# Side-chain preferences of a minibinder against a UPF0102 protein

The site on UPF0102 protein SAMN02910343_01140, from Allisonella histaminiformans, posed a mixed chemical problem. It placed a strand edge, with backbone groups available for hydrogen bonding, beside a helix bearing both nonpolar and positively charged side chains. Structures and outcomes alike were computed rather than measured, with each effect drawn from a comparison of predicted interfaces.

Target sequence: MGTTSSGRKGEQLAASYLKRKGYAVIANNYRRTHGEVDIIAKDGETLVFVEVKSRKNRAFGNPMDAVNPVKQKRLQFMARQYMAERELCHVNVRFDIVEILWGDTAKQAVKIHHVKNAF

Starting 72-residue binder: MSELRRRFGADNIISAEAYADGGGNINLSLKLKDNPDVFSLEIDDVEGTEEEIEEAVELFADLVASRIADRQ

Computed backbone of the complex, before any changes:
Amino acid sequence: MGTTSSGRKGEQLAASYLKRKGYAVIANNYRRTHGEVDIIAKDGETLVFVEVKSRKNRAFGNPMDAVNPVKQKRLQFMARQYMAERELCHVNVRFDIVEILWGDTAKQAVKIHHVKNAF
Amino acid sequence: MSELRRRFGADNIISAEAYADGGGNINLSLKLKDNPDVFSLEIDDVEGTEEEIEEAVELFADLVASRIADRQ
């Protein structure tokens, strides 16, 4: 049970978006002691670790501003942990961001922005 | 577009659009007779192929259905 339904809805929409683009979504909310990965998916043979950012609008900045170097290192660590648990080696790995802008009201469109190889 | 008519009823649709613009985006909108909201979705960084538009329409249908369910 999450504390915010908009975050859960954002992750659900991002997963649906990826599935419609032909990705195989493997896991949602992959959690371990050192952190969480929002979505793990495959784009063909590439293992993709996805960070989902949900917000009302893009106030000042771009999707890259939302994933600081500390968060990037944590996601990379989580990816290594996932691969070790599954005994995966020699696998192409990619880190993506899916940004969802909900808008304030029905006047603004919901916007999905997918950044491949974000870091 | 047939997915939106199938999902929401052709007689219930006031307007529906799904198109790729020249800026690398797919734009979708839907207005229904039985709902005061105008539903819209924009997807960035796409090639704009017919397949991508079809994928976007299906995603949009799911999004709209979810938004209607949440509001009831």

In the starting model, the binder's third strand paired with the target strand at V110 and I112. Its second helix lay against the target's helical residues K9, L13, S16, Y17, R20 and K21. Each step made one mutation in the parent, meaning the best binder up to that point, and only improvements were carried forward.

## Step 1: L to Y at position 41

Binder L41, in the third strand, rested against target V110 and I112. Tyrosine was predicted to make the binder far looser than the parent. No reliable bound arrangement emerged, perhaps because the large ring did not fit the space leucine had filled.

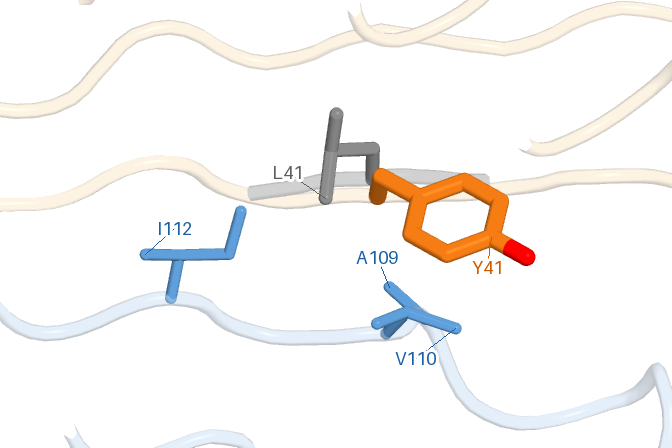
L to Y at position 41, overlaid on the parent's pose, with the old side chain gray, the new one orange and target A109, V110 and I112 blue. These views use one predicted model apiece and draw its polar contacts as dashes; the text counts only contacts that most of the models share.

## Step 2: L to Y at position 59

From the second helix, binder L59 contacted target L13, S16, Y17 and R20. The model indicated that tyrosine greatly weakened the interface. The variant could not be placed with confidence; so enclosed a position plausibly lacked room for a phenol ring.

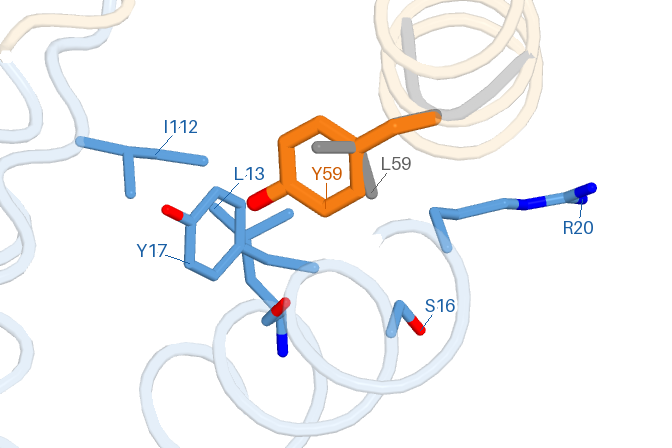
L to Y at position 59, overlaid on the parent's pose, with target L13, S16, Y17, R20 and I112.

## Step 3: L to Q at position 63

One turn along, binder L63 bridged L13 on the target helix and V110 on the target strand. Glutamine severely impaired predicted binding. The modelled complex became uncertain, consistent with the cost of burying a polar amide between hydrocarbon side chains.

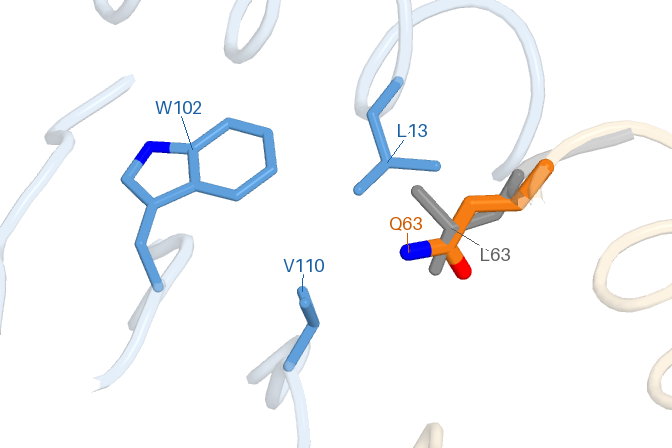
L to Q at position 63, with target L13, W102 and V110.

## Step 4: D to N at position 62

Binder D62, on the same helix, formed a salt bridge with target R20. Asparagine was predicted to give a looser binder than the parent. Its contacts could not be assigned reliably, but because it kept roughly the shape of aspartate, the missing negative charge was the probable cause.

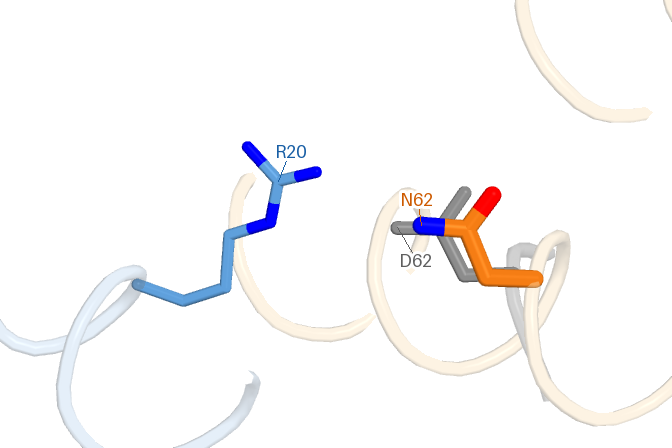
D to N at position 62, with target R20.

## Step 5: E to T at position 42

Binder E42 made backbone hydrogen bonds with target V110 and I112 and lay against K111. According to the model, threonine strengthened the interface, and this variant became the parent.

T42 kept those contacts. Binder D37 and F39 now reached target Q108, while binder S40 gained a backbone hydrogen bond to Q108 and lost contact with target A109. Threonine's β-branched side chain favors extended conformations and may have steadied a longer strand pairing.

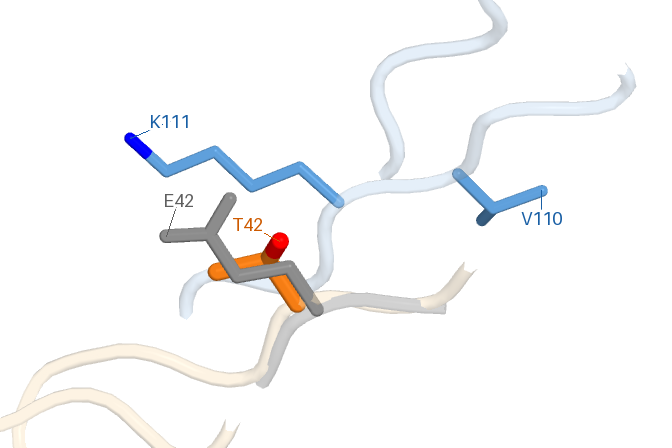
E to T at position 42, with target V110 and K111.

## Step 6: D to F at position 37

Binder D37, in a loop, touched target Q108 and hydrogen-bonded to it. Phenylalanine made little difference to computed binding and was not kept. It retained contact with Q108 and added target A106, which may have offset the lost hydrogen bond.

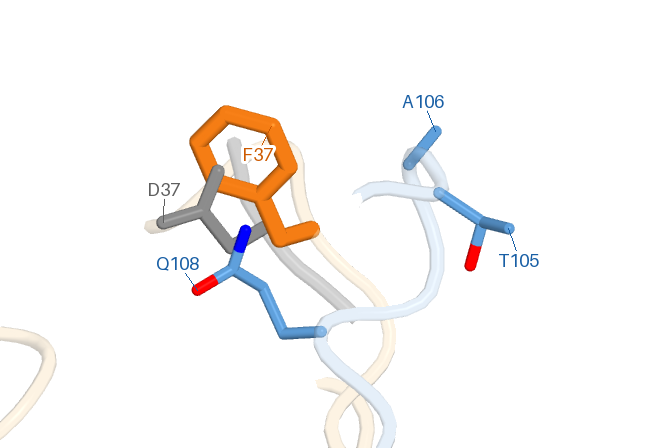
D to F at position 37, with target T105, A106 and Q108.

## Step 7: L to F at position 41

Binder L41 still sat against target V110 and I112. Phenylalanine was predicted to loosen binding greatly relative to the parent, and no dependable complex was obtained. Since both aromatic residues fared badly here, ring size or shape was a better explanation than tyrosine's hydroxyl.

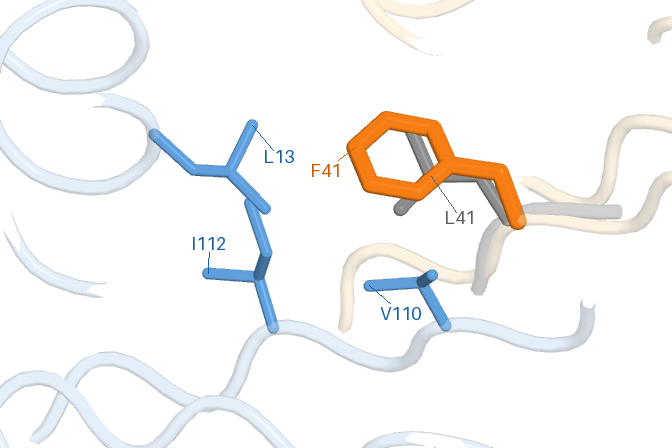
L to F at position 41, with target L13, V110 and I112.

## Step 8: R to M at position 67

Binder R67, late in the second helix, leaned on target W102 and hydrogen-bonded to Q108. Methionine strengthened the modelled interface and joined T42 in the parent.

M67 only rested against target Q108, so the contacts did not explain the gain. Removing a positive charge near a target surface rich in lysine and arginine may have helped.

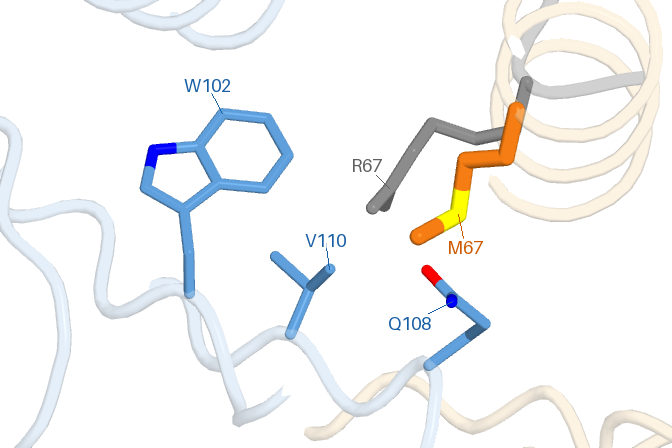
R to M at position 67, with target W102, Q108 and V110.

## Step 9: D to E at position 44

Binder D44, in the third strand, touched target K111 and H113, forming a salt bridge with the former and a hydrogen bond with the latter. Its backbone paired with target I112. Glutamate was predicted to improve binding and was carried forward.

E44 kept the backbone bond and the packing against target H113 but lost the other interactions, while binder I43 gained contact with target Y17. The longer side chain may have let the strand settle more favorably.

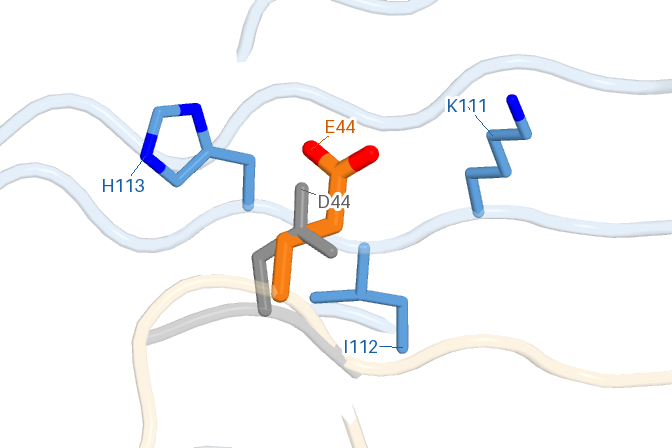
D to E at position 44, with target K111, I112 and H113.

## Step 10: E to Y at position 58

Binder E58, in the second helix, lay along target R20 and formed a salt bridge with it. As modelled, tyrosine left the binder neither tighter nor looser, so the parent stood. Y58 touched R20 without the charge pairing, and binder L59 lost its contact with that arginine. This salt bridge therefore seemed dispensable.

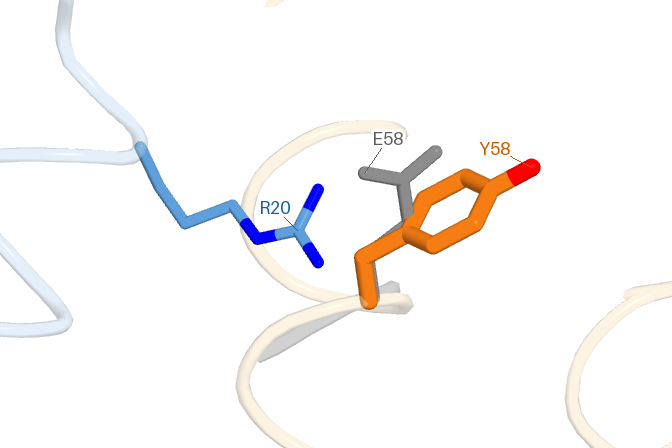
E to Y at position 58, with target R20.

## Step 11: S to P at position 40

Binder S40 joined the strand pairing through backbone hydrogen bonds with target Q108 and V110. In the model, proline weakened the interface.

P40 touched target Q108 and A109 and kept the V110 bond, but lost the one to Q108, probably because proline has no backbone NH to donate. Binder D37 and F39 also parted from Q108, and binder L63 from V110. New contacts from binder F39, E44 and E55 to target V110, K111 and K21, respectively, apparently did not compensate.

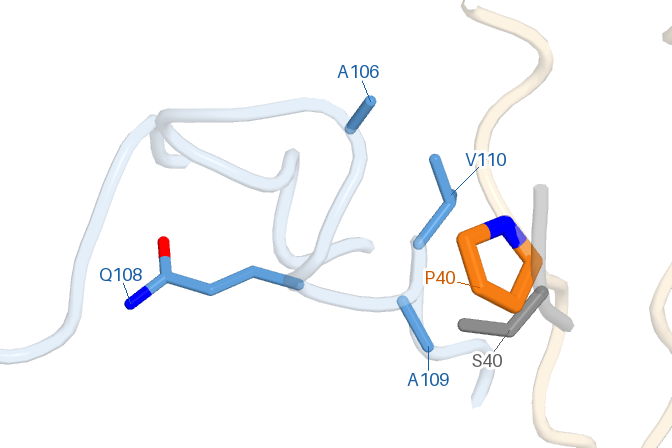
S to P at position 40, with target A106, Q108, A109 and V110.

## Step 12: E to M at position 58

The parent's E58 still paired its charge with target R20. Methionine had no appreciable effect on predicted binding and was not adopted. M58 stayed against R20, and binder M67 reached target W102. As with tyrosine, an uncharged contact appeared sufficient here.

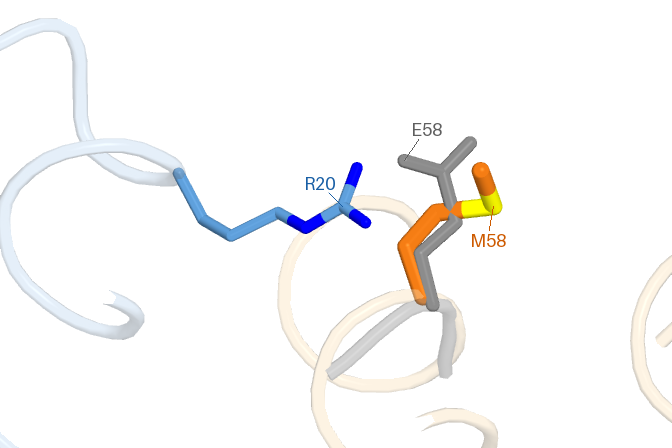
E to M at position 58, with target R20.

## Step 13: M to T at position 67

Binder M67 contacted target Q108. With threonine, the binder was computed to be about as tight as the parent, which was retained. T67 only grazed Q108, suggesting that the earlier gain owed more to removing arginine than to methionine's packing.

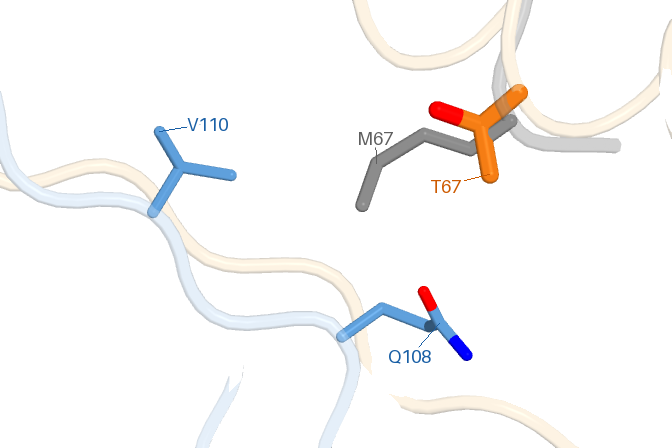
M to T at position 67, with target Q108 and V110.

## Step 14: D to H at position 45

Binder D45, in the loop after the third strand, lay against target H113. Histidine left the predicted strength of the interface about the same and was not kept. H45 preserved that contact, binder E55 gained packing and a salt bridge with target K21, and binder M67 met target W102, all without evident net benefit.

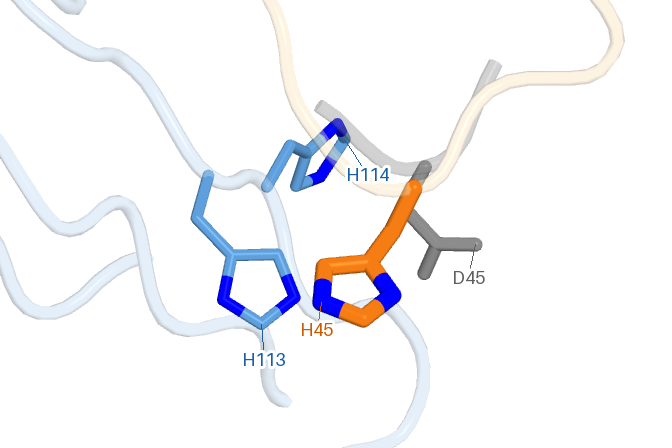
D to H at position 45, with target H113 and H114.

## Step 15: F to Q at position 39

Binder F39, early in the third strand, touched target Q108. Glutamine changed predicted binding little, and the parent remained. Q39 still reached Q108, although binder L63 lost contact with target L13. An aromatic ring thus seemed unnecessary here.

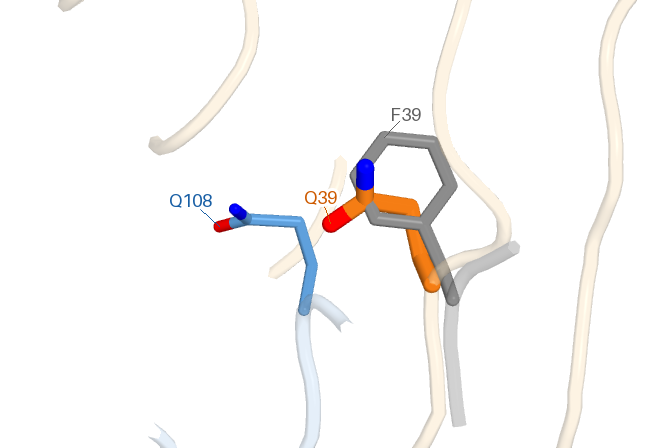
F to Q at position 39, with target Q108.

## Step 16: M to L at position 67

The parent's M67 rested on target Q108. Leucine was predicted neither to tighten nor to loosen binding, so methionine stayed. L67 merely brushed target W102 and Q108, again implying that close packing at this position mattered little.

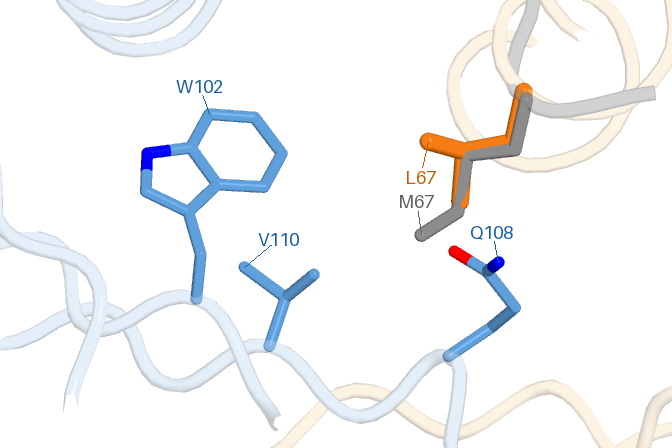
M to L at position 67, with target W102, Q108 and V110.

## Step 17: I to T at position 43

Binder I43, in the third strand, pressed against target Y17. The model predicted a much weaker interface with threonine.

T43 made only faint contact with target Y17 and I112, and binder E44 lost its backbone bond to I112. E44 did gain a hydrogen bond to target H113, and binder M67 a contact with target W102. Since threonine is also β-branched, the loss of nonpolar bulk probably unsettled this end of the pairing.

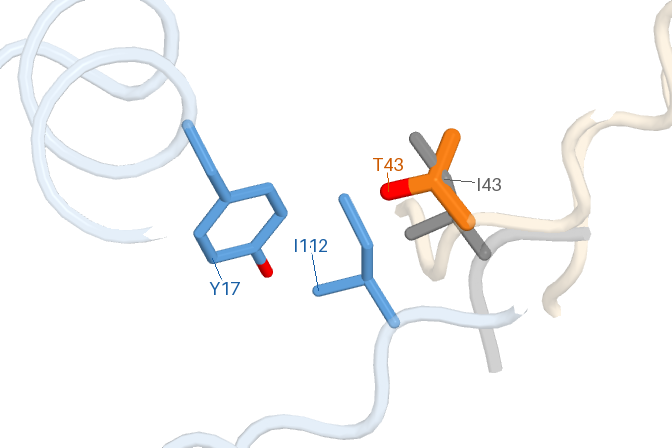
I to T at position 43, with target Y17 and I112.

## The final design and the target's preferences

The best design was the variant from step 9, which combined E to T at position 42, D to E at position 44 and R to M at position 67. It was predicted to bind far better than the start, and its interface was modelled with confidence.

Final sequence: MSELRRRFGADNIISAEAYADGGGNINLSLKLKDNPDVFSLTIEDVEGTEEEIEEAVELFADLVASMIADRQ

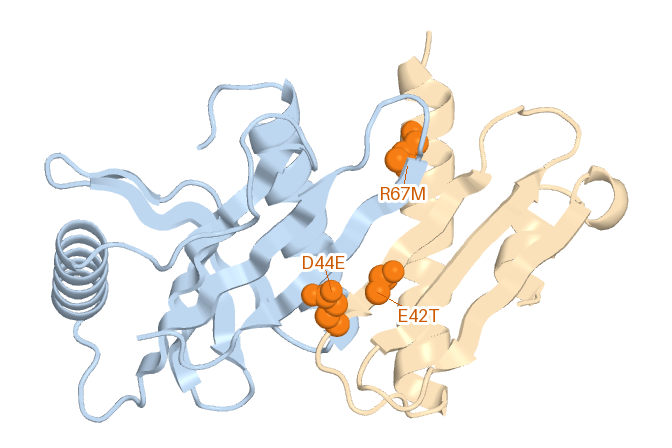
The whole final complex, with the target pale blue, the binder pale orange and the side chains that differ from the start as orange spheres.

The predictions favored a binder strand whose backbone at positions 40, 42 and 44 paired with target Q108, V110 and I112. Threonine was preferred to glutamate at 42, and glutamate to aspartate at 44. Aliphatic side chains appeared to carry the core: binder L41 against target V110 and I112, binder I43 against target Y17, binder L59 against the target helix, and binder L63 between target L13 and V110.

Near target R20, a negative charge was favored at binder position 62 but optional at 58. Binder positions 37, 39 and 45 tolerated the replacements tried, and at 67 the uncharged methionine, threonine and leucine served about equally. The changes to avoid in the binder, as predicted, were aromatic rings at 41, tyrosine at 59, polar replacements at 43 or 63, proline at 40, loss of the charge at 62 and arginine at 67.